# Nanobody variants against LSm8

Target, U6 snRNA-associated Sm-like protein LSm8: MLLSELISVITNDGRNIVGILKGFDQATNIILDESHERVYSTKEGVQQIVLGLYIIRGDNISIVGELDEDLEARLDLTELRAHPLKPVIH

Starting nanobody (VHH): EVQLVESGGGLVQPGGSLTLSCAASGFTSIPDLMAWYRQAPGKKRELVAGVTEDRSTFYMDSVKGRFTISRDNAKNSVYLQMNSLRAEDTAVYYCAAAHLRLDYRNYWGQGTLVTVSS

Backbone model:
């Protein structure tokens, strides 16, 4: 995973946070810039909550993935419907 | 109330050095992350460097080896030592802080102008 890549993080409590990877620390906390949270539902389009400069604690990370910026630019999140993710069983 | 106050900006020749300082007040505990951003005329504000509570650091590629960020948690302050300055470093520099335990928003100073010119 390269710095300055657009990444998507799924947290242990089921949040989806998308942002530009700017760094990480020794505890594997992830630092994002220009970040937002995506909130999925079956009733409405994906809601985007602006977070900006944000730290995700390493012990709260389930999945990290790179996003395709060209594909993301073509997506219309207002039309997407999906079931919310459930929290990870601890 | 939360305040971030930058200082240390000014006019400097190419190849010169400046130290920027930012004093933070009004937080009930030290910020999880402190950072410097900059914004040149006609450009988006960009993240220059950041330092975490445990003093891990990160930098944008164009400043690595020239800029050093540090923090003093006792004074709740962050510093940016800028060496080998270039004309492209000319910008307004902003101090920023993120403290996830408060209200999950970013806090910004008013900025300090750095001009690198002969």
């Amino acid at each position: 995973m390269l710095l300055s890549e657009l990444i998507s993080v799924i947290t242990n409590d089921g949040r989806n946070i998308v942002g530009i990877l700017k760094g990480f620390d020794q505890a594997t906390n992830i630092i994002l810039d220009e970040s937002h949270e995506r909130v999925y539902s079956t009733k409405e389009g994906v809601q985007q909550i602006v977070l900006g400069l944000y730290i995700i604690r390493g012990d709260n990370i389930s999945i990290v993935g790179e996003l395709d910026e060209d594909l993301e630019a073509r997506l219309d999140l207002t039309e997407l419907r999906a079931h919310p993710l459930k929290p990870v069983i601890h | 109330e939360v305040q971030l106050v930058e200082s240390g900006g000014g006019l400097v020749q190419p190849g010169g050095s400046l130290t920027l300082s930012c004093a933070a007040s009004g937080f009930t505990s030290i910020p999880d992350l402190m950072a410097w951003y900059r914004q040149a005329p006609g450009k988006k504000r960009e993240l220059v460097a950041g330092v975490t509570e445990d003093r891990s650091t990160f930098y944008m590629d164009s400043v690595k080896g020239r800029f050093t960020i540090s923090r003093d948690n006792a004074k709740n302050s962050v510093y940016l030592q800028m060496n080998s300055l270039r004309a492209e470093d000319t910008a307004v520099y902003y101090c920023a802080a993120a403290h996830l335990r408060l209200d999950y928003r970013n806090y910004w100073g008013q900025g300090t102008l750095v001009t690198v010119s002969s």

The site lay mostly on LSm8 strands, where the hydrophobic I31, L51, Y54 and I55, with the loop residue L53, were accompanied by the charged R15, K22, D25, D33 and E37. In the starting model, all three nanobody CDRs met this surface, as did framework residues Y37 and L47. Numbering is sequential along each chain and follows no antibody scheme.

All structures and binding effects here are computed estimates that experiments would have to confirm. Each trial was compared with the parent sequence, meaning the best design up to that point.

## CDR3 and CDR2 against the strands

Trial 1 made the CDR3 mutation A98L, and predicted binding improved. Alanine had only grazed target L53, whereas leucine reached target Y54 and I55. The longer side chain probably helped by covering hydrophobic surface that a methyl group could not reach. A98L was carried forward.

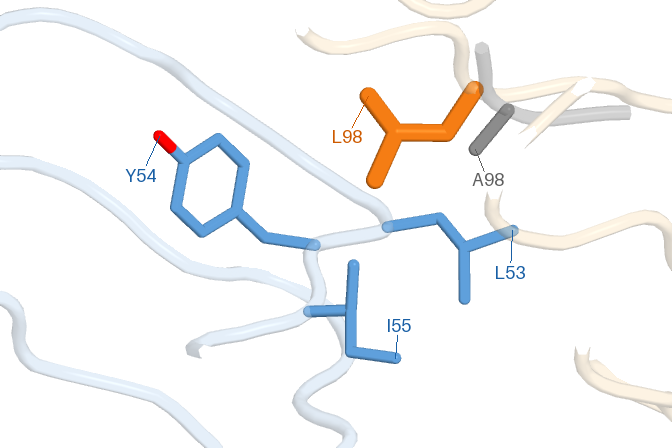
A98L beside target L53, Y54 and I55, with the old side chain in gray, the new one in orange and target residues in blue. Here and below, any dashes link polar atoms that lie close in one sampled model; the discussion ignores those that don't recur across predictions.

In trial 2, F58G in CDR2 ranked far worse. The phenylalanine had rested against target K22 and I31, and with glycine the nanobody could not be placed reliably. A ring can cover both an isoleucine and the hydrocarbon stem of a lysine, so losing it likely removed an important support. The parent sequence kept F58.

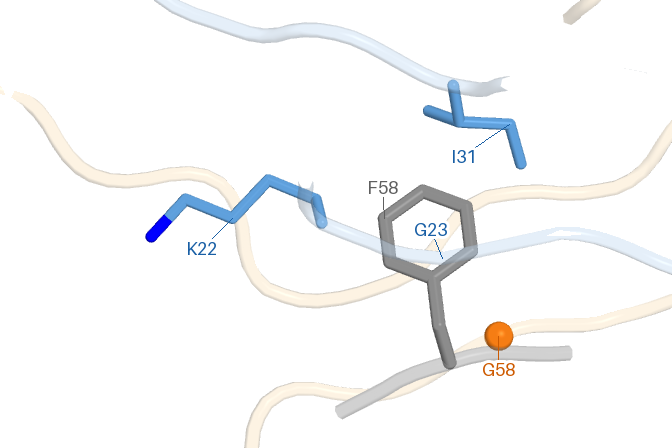
F58G with target K22, G23 and I31.

Trial 3, Y104R in CDR3, left predicted binding about the same and was not adopted. Tyrosine had lain against target Y54, while arginine put a positive charge near target R15. Exchanging an aromatic contact for a like-charge pairing might be expected to hurt, and the contacts do not explain why it cost so little.

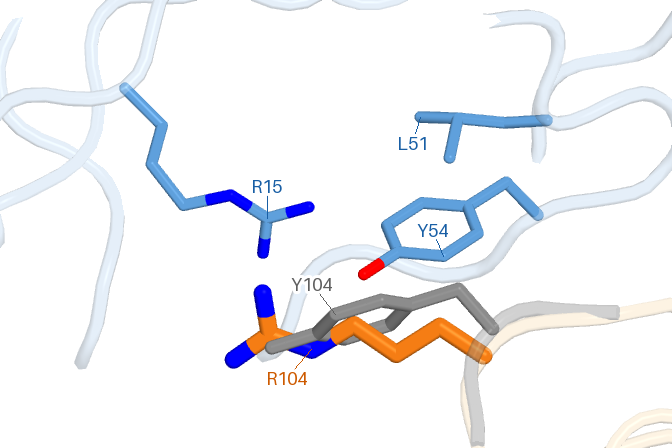
Y104R with target R15, L51 and Y54.

With D54L in CDR2, trial 4 ranked about level with the parent sequence. The aspartate had been close to the similarly charged target D25. Leucine removed that pairing but only brushed target D25, Q26, A27 and N29, a largely polar patch that presumably offered it little. The mutation was set aside.

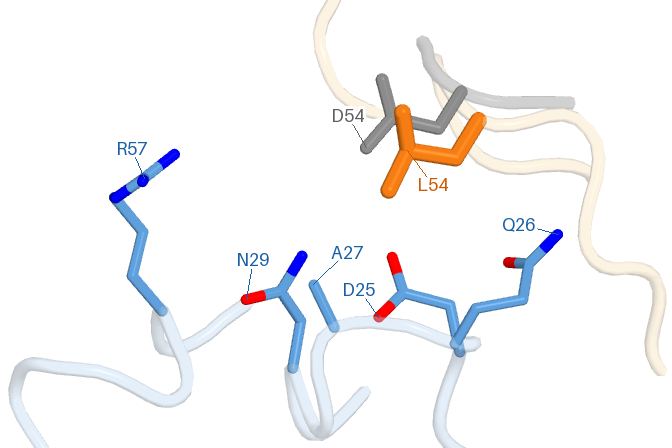
D54L with target D25, Q26, A27, N29 and R57.

## CDR1 and CDR2 around target I31

Trial 5 introduced L33G in CDR1, and computed binding went down sharply. Leucine had spanned target I31 and L53, and the glycine variant had no dependable binding pose. Lost hydrophobic contact, perhaps together with a more flexible loop, is a plausible cause. L33 stayed.

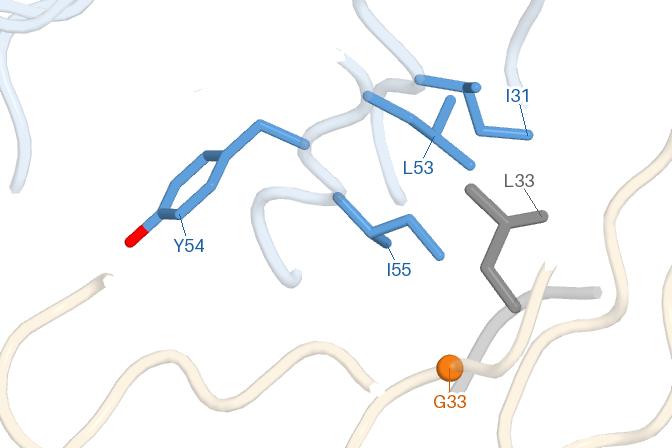
L33G with target I31, L53, Y54 and I55.

The CDR2 mutation S56F, in trial 6, was predicted to boost binding. Serine had scarcely reached target D25, but phenylalanine settled against target F24, D25 and I31. Nanobody L33 lost its contact with target I31 at the same time, which suggests that the surface covered by the new ring more than compensated. S56F joined A98L in the parent sequence.

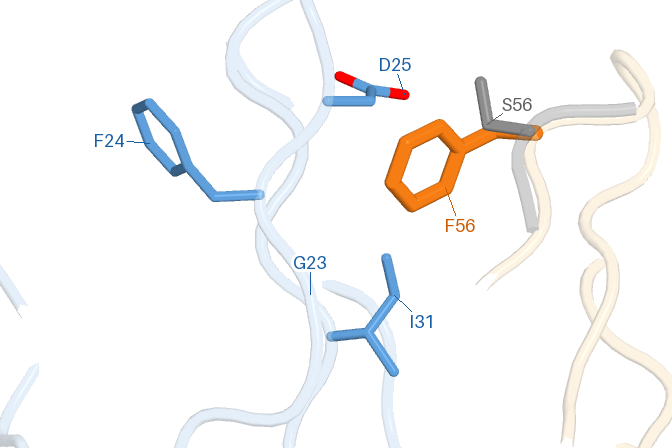
S56F with target G23, F24, D25 and I31.

Trial 7 tested F58W, which ranked worse and was dropped. Tryptophan kept the contact with target I31 but lost the one with target K22, while nanobody L33 gained contact with target I55. Aromatic character alone was apparently insufficient, and the larger indole may have fitted this spot less well than a phenyl ring.

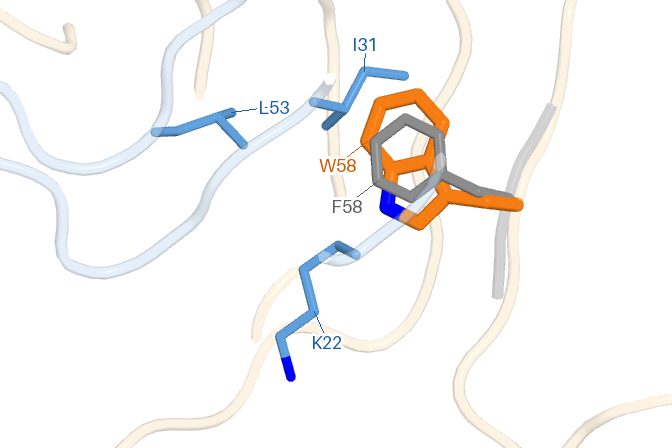
F58W with target K22, I31 and L53.

## Around target L53

In trial 8, N106S in CDR3 greatly reduced predicted binding. Asparagine had sat against target L53 and hydrogen-bonded to its backbone, whereas serine made only a glancing contact with target L51. A salt bridge between nanobody K44 and target E34 also disappeared. Serine can form hydrogen bonds too, but it was probably too short to reach the same backbone partner. N106 was retained.

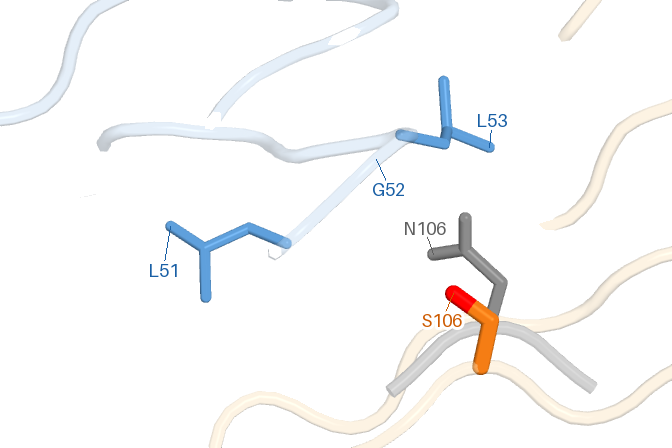
N106S with target L51, G52 and L53.

Trial 9 returned to CDR1 with L33Y, which ranked far worse and was discarded. In this parent sequence the leucine contacted target L53. No reliable pose emerged with tyrosine, so the idea that its bulk or hydroxyl group suited the position poorly remains an inference.

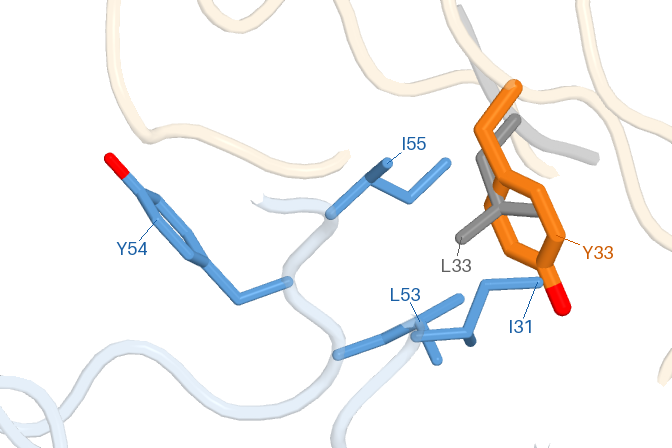
L33Y with target I31, L53, Y54 and I55.

## Near the target's charged side chains

Trial 10 placed an acid in CDR2 with F58D, and computed binding fell steeply. Close contact with target K22 and I31 gave way to a faint touch on target K22 and G23, with no salt bridge to the lysine. Nanobody L33 regained target I31, while nanobody L47 lost target D33. Position 58 seemed to need nonpolar bulk more than a charge opposite to its neighbor's, and F58 remained.

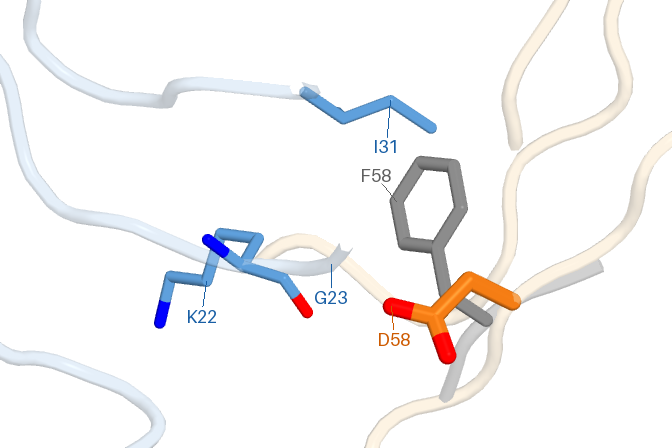
F58D with target K22, G23 and I31.

The CDR2 charge reversal D54R, in trial 11, left predicted binding essentially unchanged. In the current parent sequence the aspartate only skimmed target R57, and arginine found no consistent partner. Together with D54L, this suggested that nanobody position 54 contributed little to the interface. The aspartate was left in place.

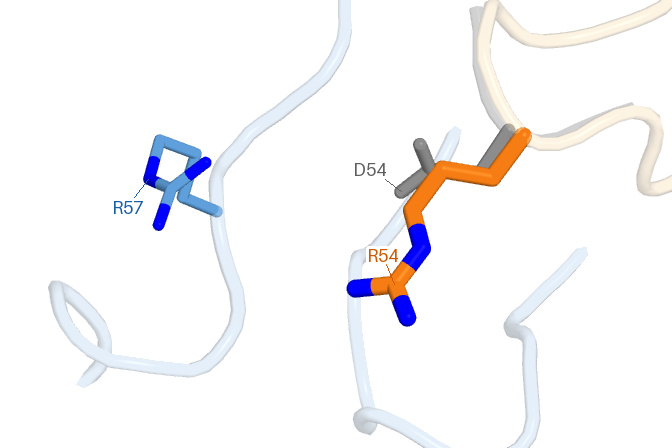
D54R with target R57.

Trial 12 made Y104E in CDR3, and computed binding went up. Like the tyrosine, glutamate lay against target Y54, but it also hydrogen-bonded to that residue, contacted target L51 and formed a salt bridge with target R15. These gains apparently outweighed the nearby negative charge of target E37 and the loss of contact between nanobody L100 and target I55. Arginine had brought no benefit here, consistent with a preference for a charge complementary to target R15. Y104E was carried forward with S56F/A98L.

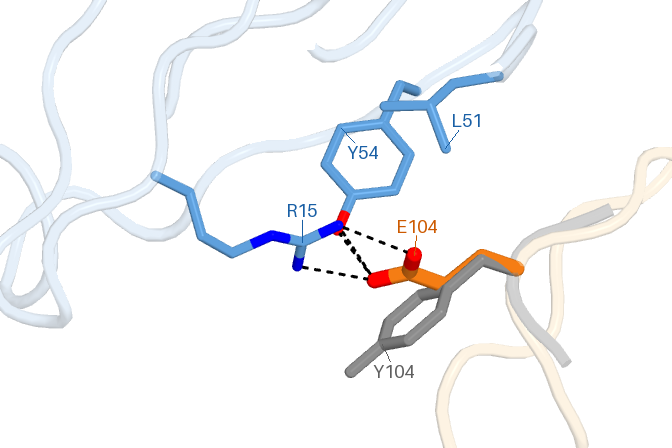
Y104E with target R15, L51 and Y54.

## CDR1 and CDR3 along target L53 and Y54

Trial 13 applied L33Y to the parent sequence that now carried E104, and it again ranked far worse. This time the tyrosine was modelled against target I31 and L53, where leucine met only L53. The contacts do not account for the drop, and they show that touching more of the target need not mean a better fit. Leucine was kept.

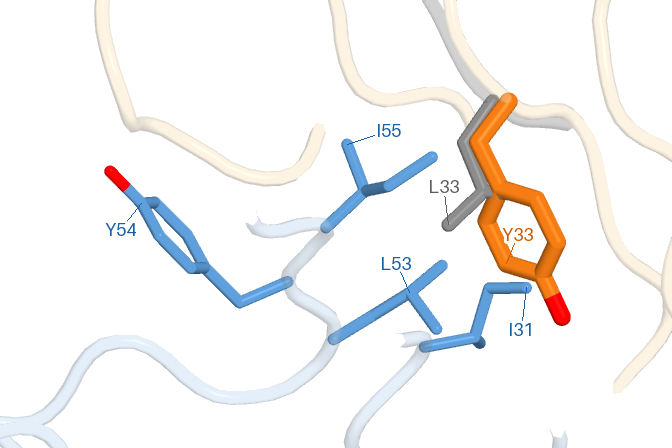
L33Y with target I31, L53, Y54 and I55.

In trial 14, L100W in CDR3 was predicted to diminish binding. Both side chains leaned on target Y54, so tryptophan added no new partner, and nanobody E104 lost its contact with target L51. The large ring may have disturbed the arrangement of the loop. The mutation was not kept.

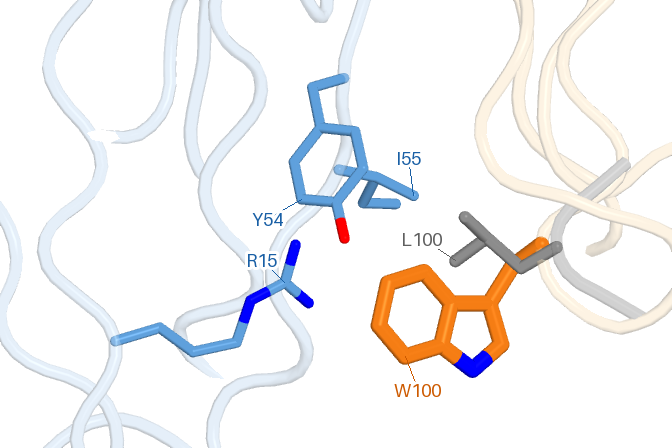
L100W with target R15, Y54 and I55.

Trial 15 tested L33H, and predicted binding was much reduced. Leucine's contact with target L53 gave way to a complex with no trustworthy pose. Glycine, tyrosine and histidine had all fared badly, pointing to a need for an aliphatic side chain of about leucine's size and shape. The parent sequence stood.

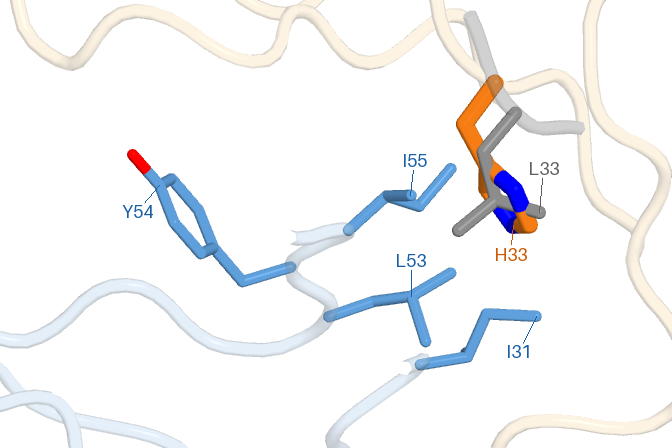
L33H with target I31, L53, Y54 and I55.

## CDR2 and CDR1 over target I31, L53 and I55

T52V in CDR2, trial 16, made no appreciable difference to computed binding. Threonine had lightly touched target I31 and I55, and the similarly shaped valine engaged both more fully. Replacing a hydroxyl with a methyl group suits such neighbors, but the closer contact brought no clear gain, and T52 stayed.

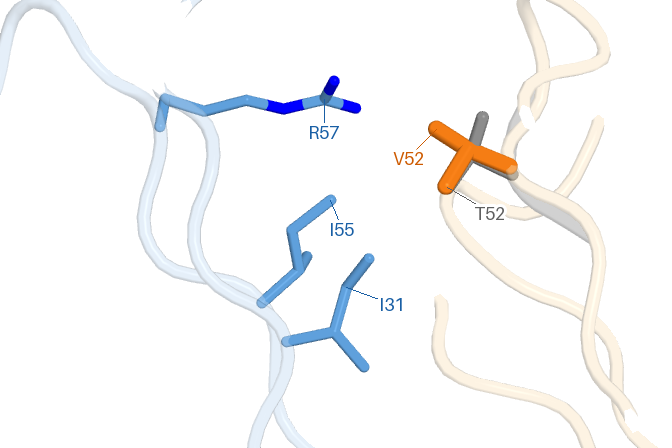
T52V with target I31, I55 and R57.

Trial 17 enlarged a CDR1 side chain with A35I, which ranked worse. Isoleucine pressed against target L53, which alanine had hardly reached. Nanobody L33 gained contact with target I31, but nanobody L47 lost target D33. The added bulk may have shifted how the two surfaces met, and the alanine was retained.

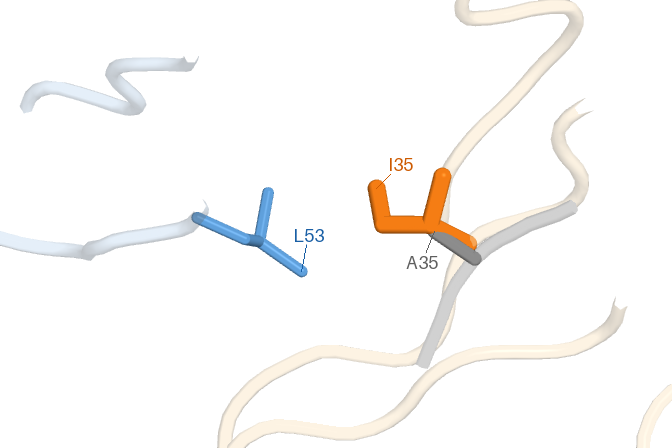
A35I with target L53.

In trial 18, F58M in CDR2 ranked about the same as the parent sequence. Methionine preserved the contacts with both target K22 and I31, which had not been seen with glycine, tryptophan or aspartate. A nonpolar side chain of suitable size therefore seemed sufficient, even without a ring. The mutation was not adopted.

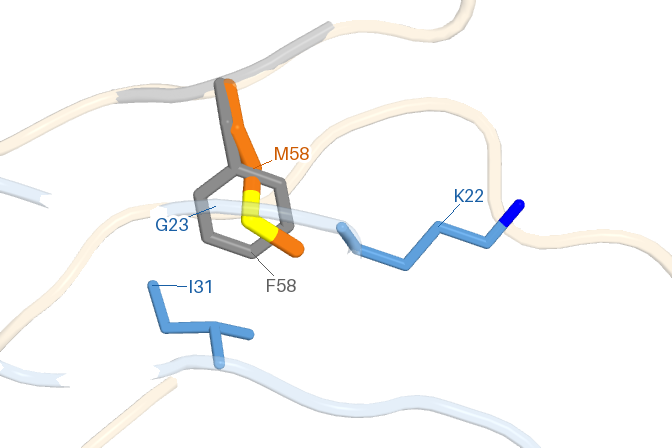
F58M with target K22, G23 and I31.

## The whole interface

The best design was S56F/A98L/Y104E, which ranked far better than the starting nanobody and had a confidently predicted interface.

Final sequence: EVQLVESGGGLVQPGGSLTLSCAASGFTSIPDLMAWYRQAPGKKRELVAGVTEDRFTFYMDSVKGRFTISRDNAKNSVYLQMNSLRAEDTAVYYCAALHLRLDERNYWGQGTLVTVSS

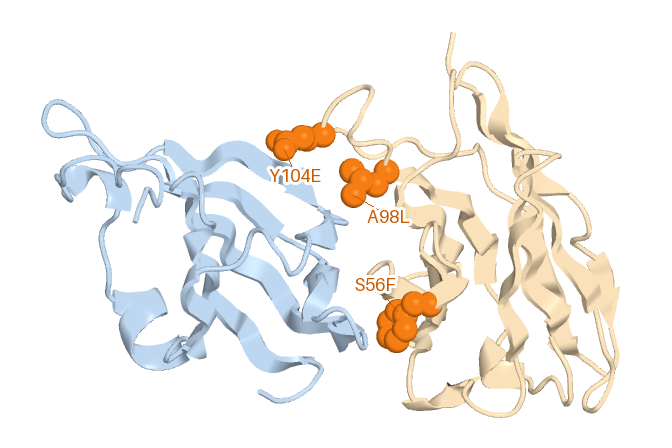
The final complex, with LSm8 in pale blue, the nanobody in pale orange and the side chains of S56F/A98L/Y104E as orange spheres.

The predictions favor a binder that covers target I31, L53, Y54 and I55 with well-sized nonpolar side chains. On the nanobody, that means leucine at 33 and 98, leucine in preference to tryptophan at 100, phenylalanine at 56, and phenylalanine or methionine at 58.

Among polar residues, they favor nanobody N106 for its hydrogen bond to the backbone of target L53, and nanobody E104 for its pairing with target R15 and Y54. The nanobody framework also took part in the final model, with Y37 meeting target D33 and L53, K44 bridging to target E34, and L47 lying against target K22 and D33, although these positions were never varied.

The substitutions tried at nanobody positions 52 and 54 made little difference. The predictions weigh most heavily against glycine, tyrosine or histidine at 33, glycine or aspartate at 58, and serine at 106. They also disfavor the extra bulk of isoleucine at 35 and tryptophan at 58 or 100. Larger side chains were favored at 56 and 98, where a small residue had left additional hydrophobic target residues out of reach.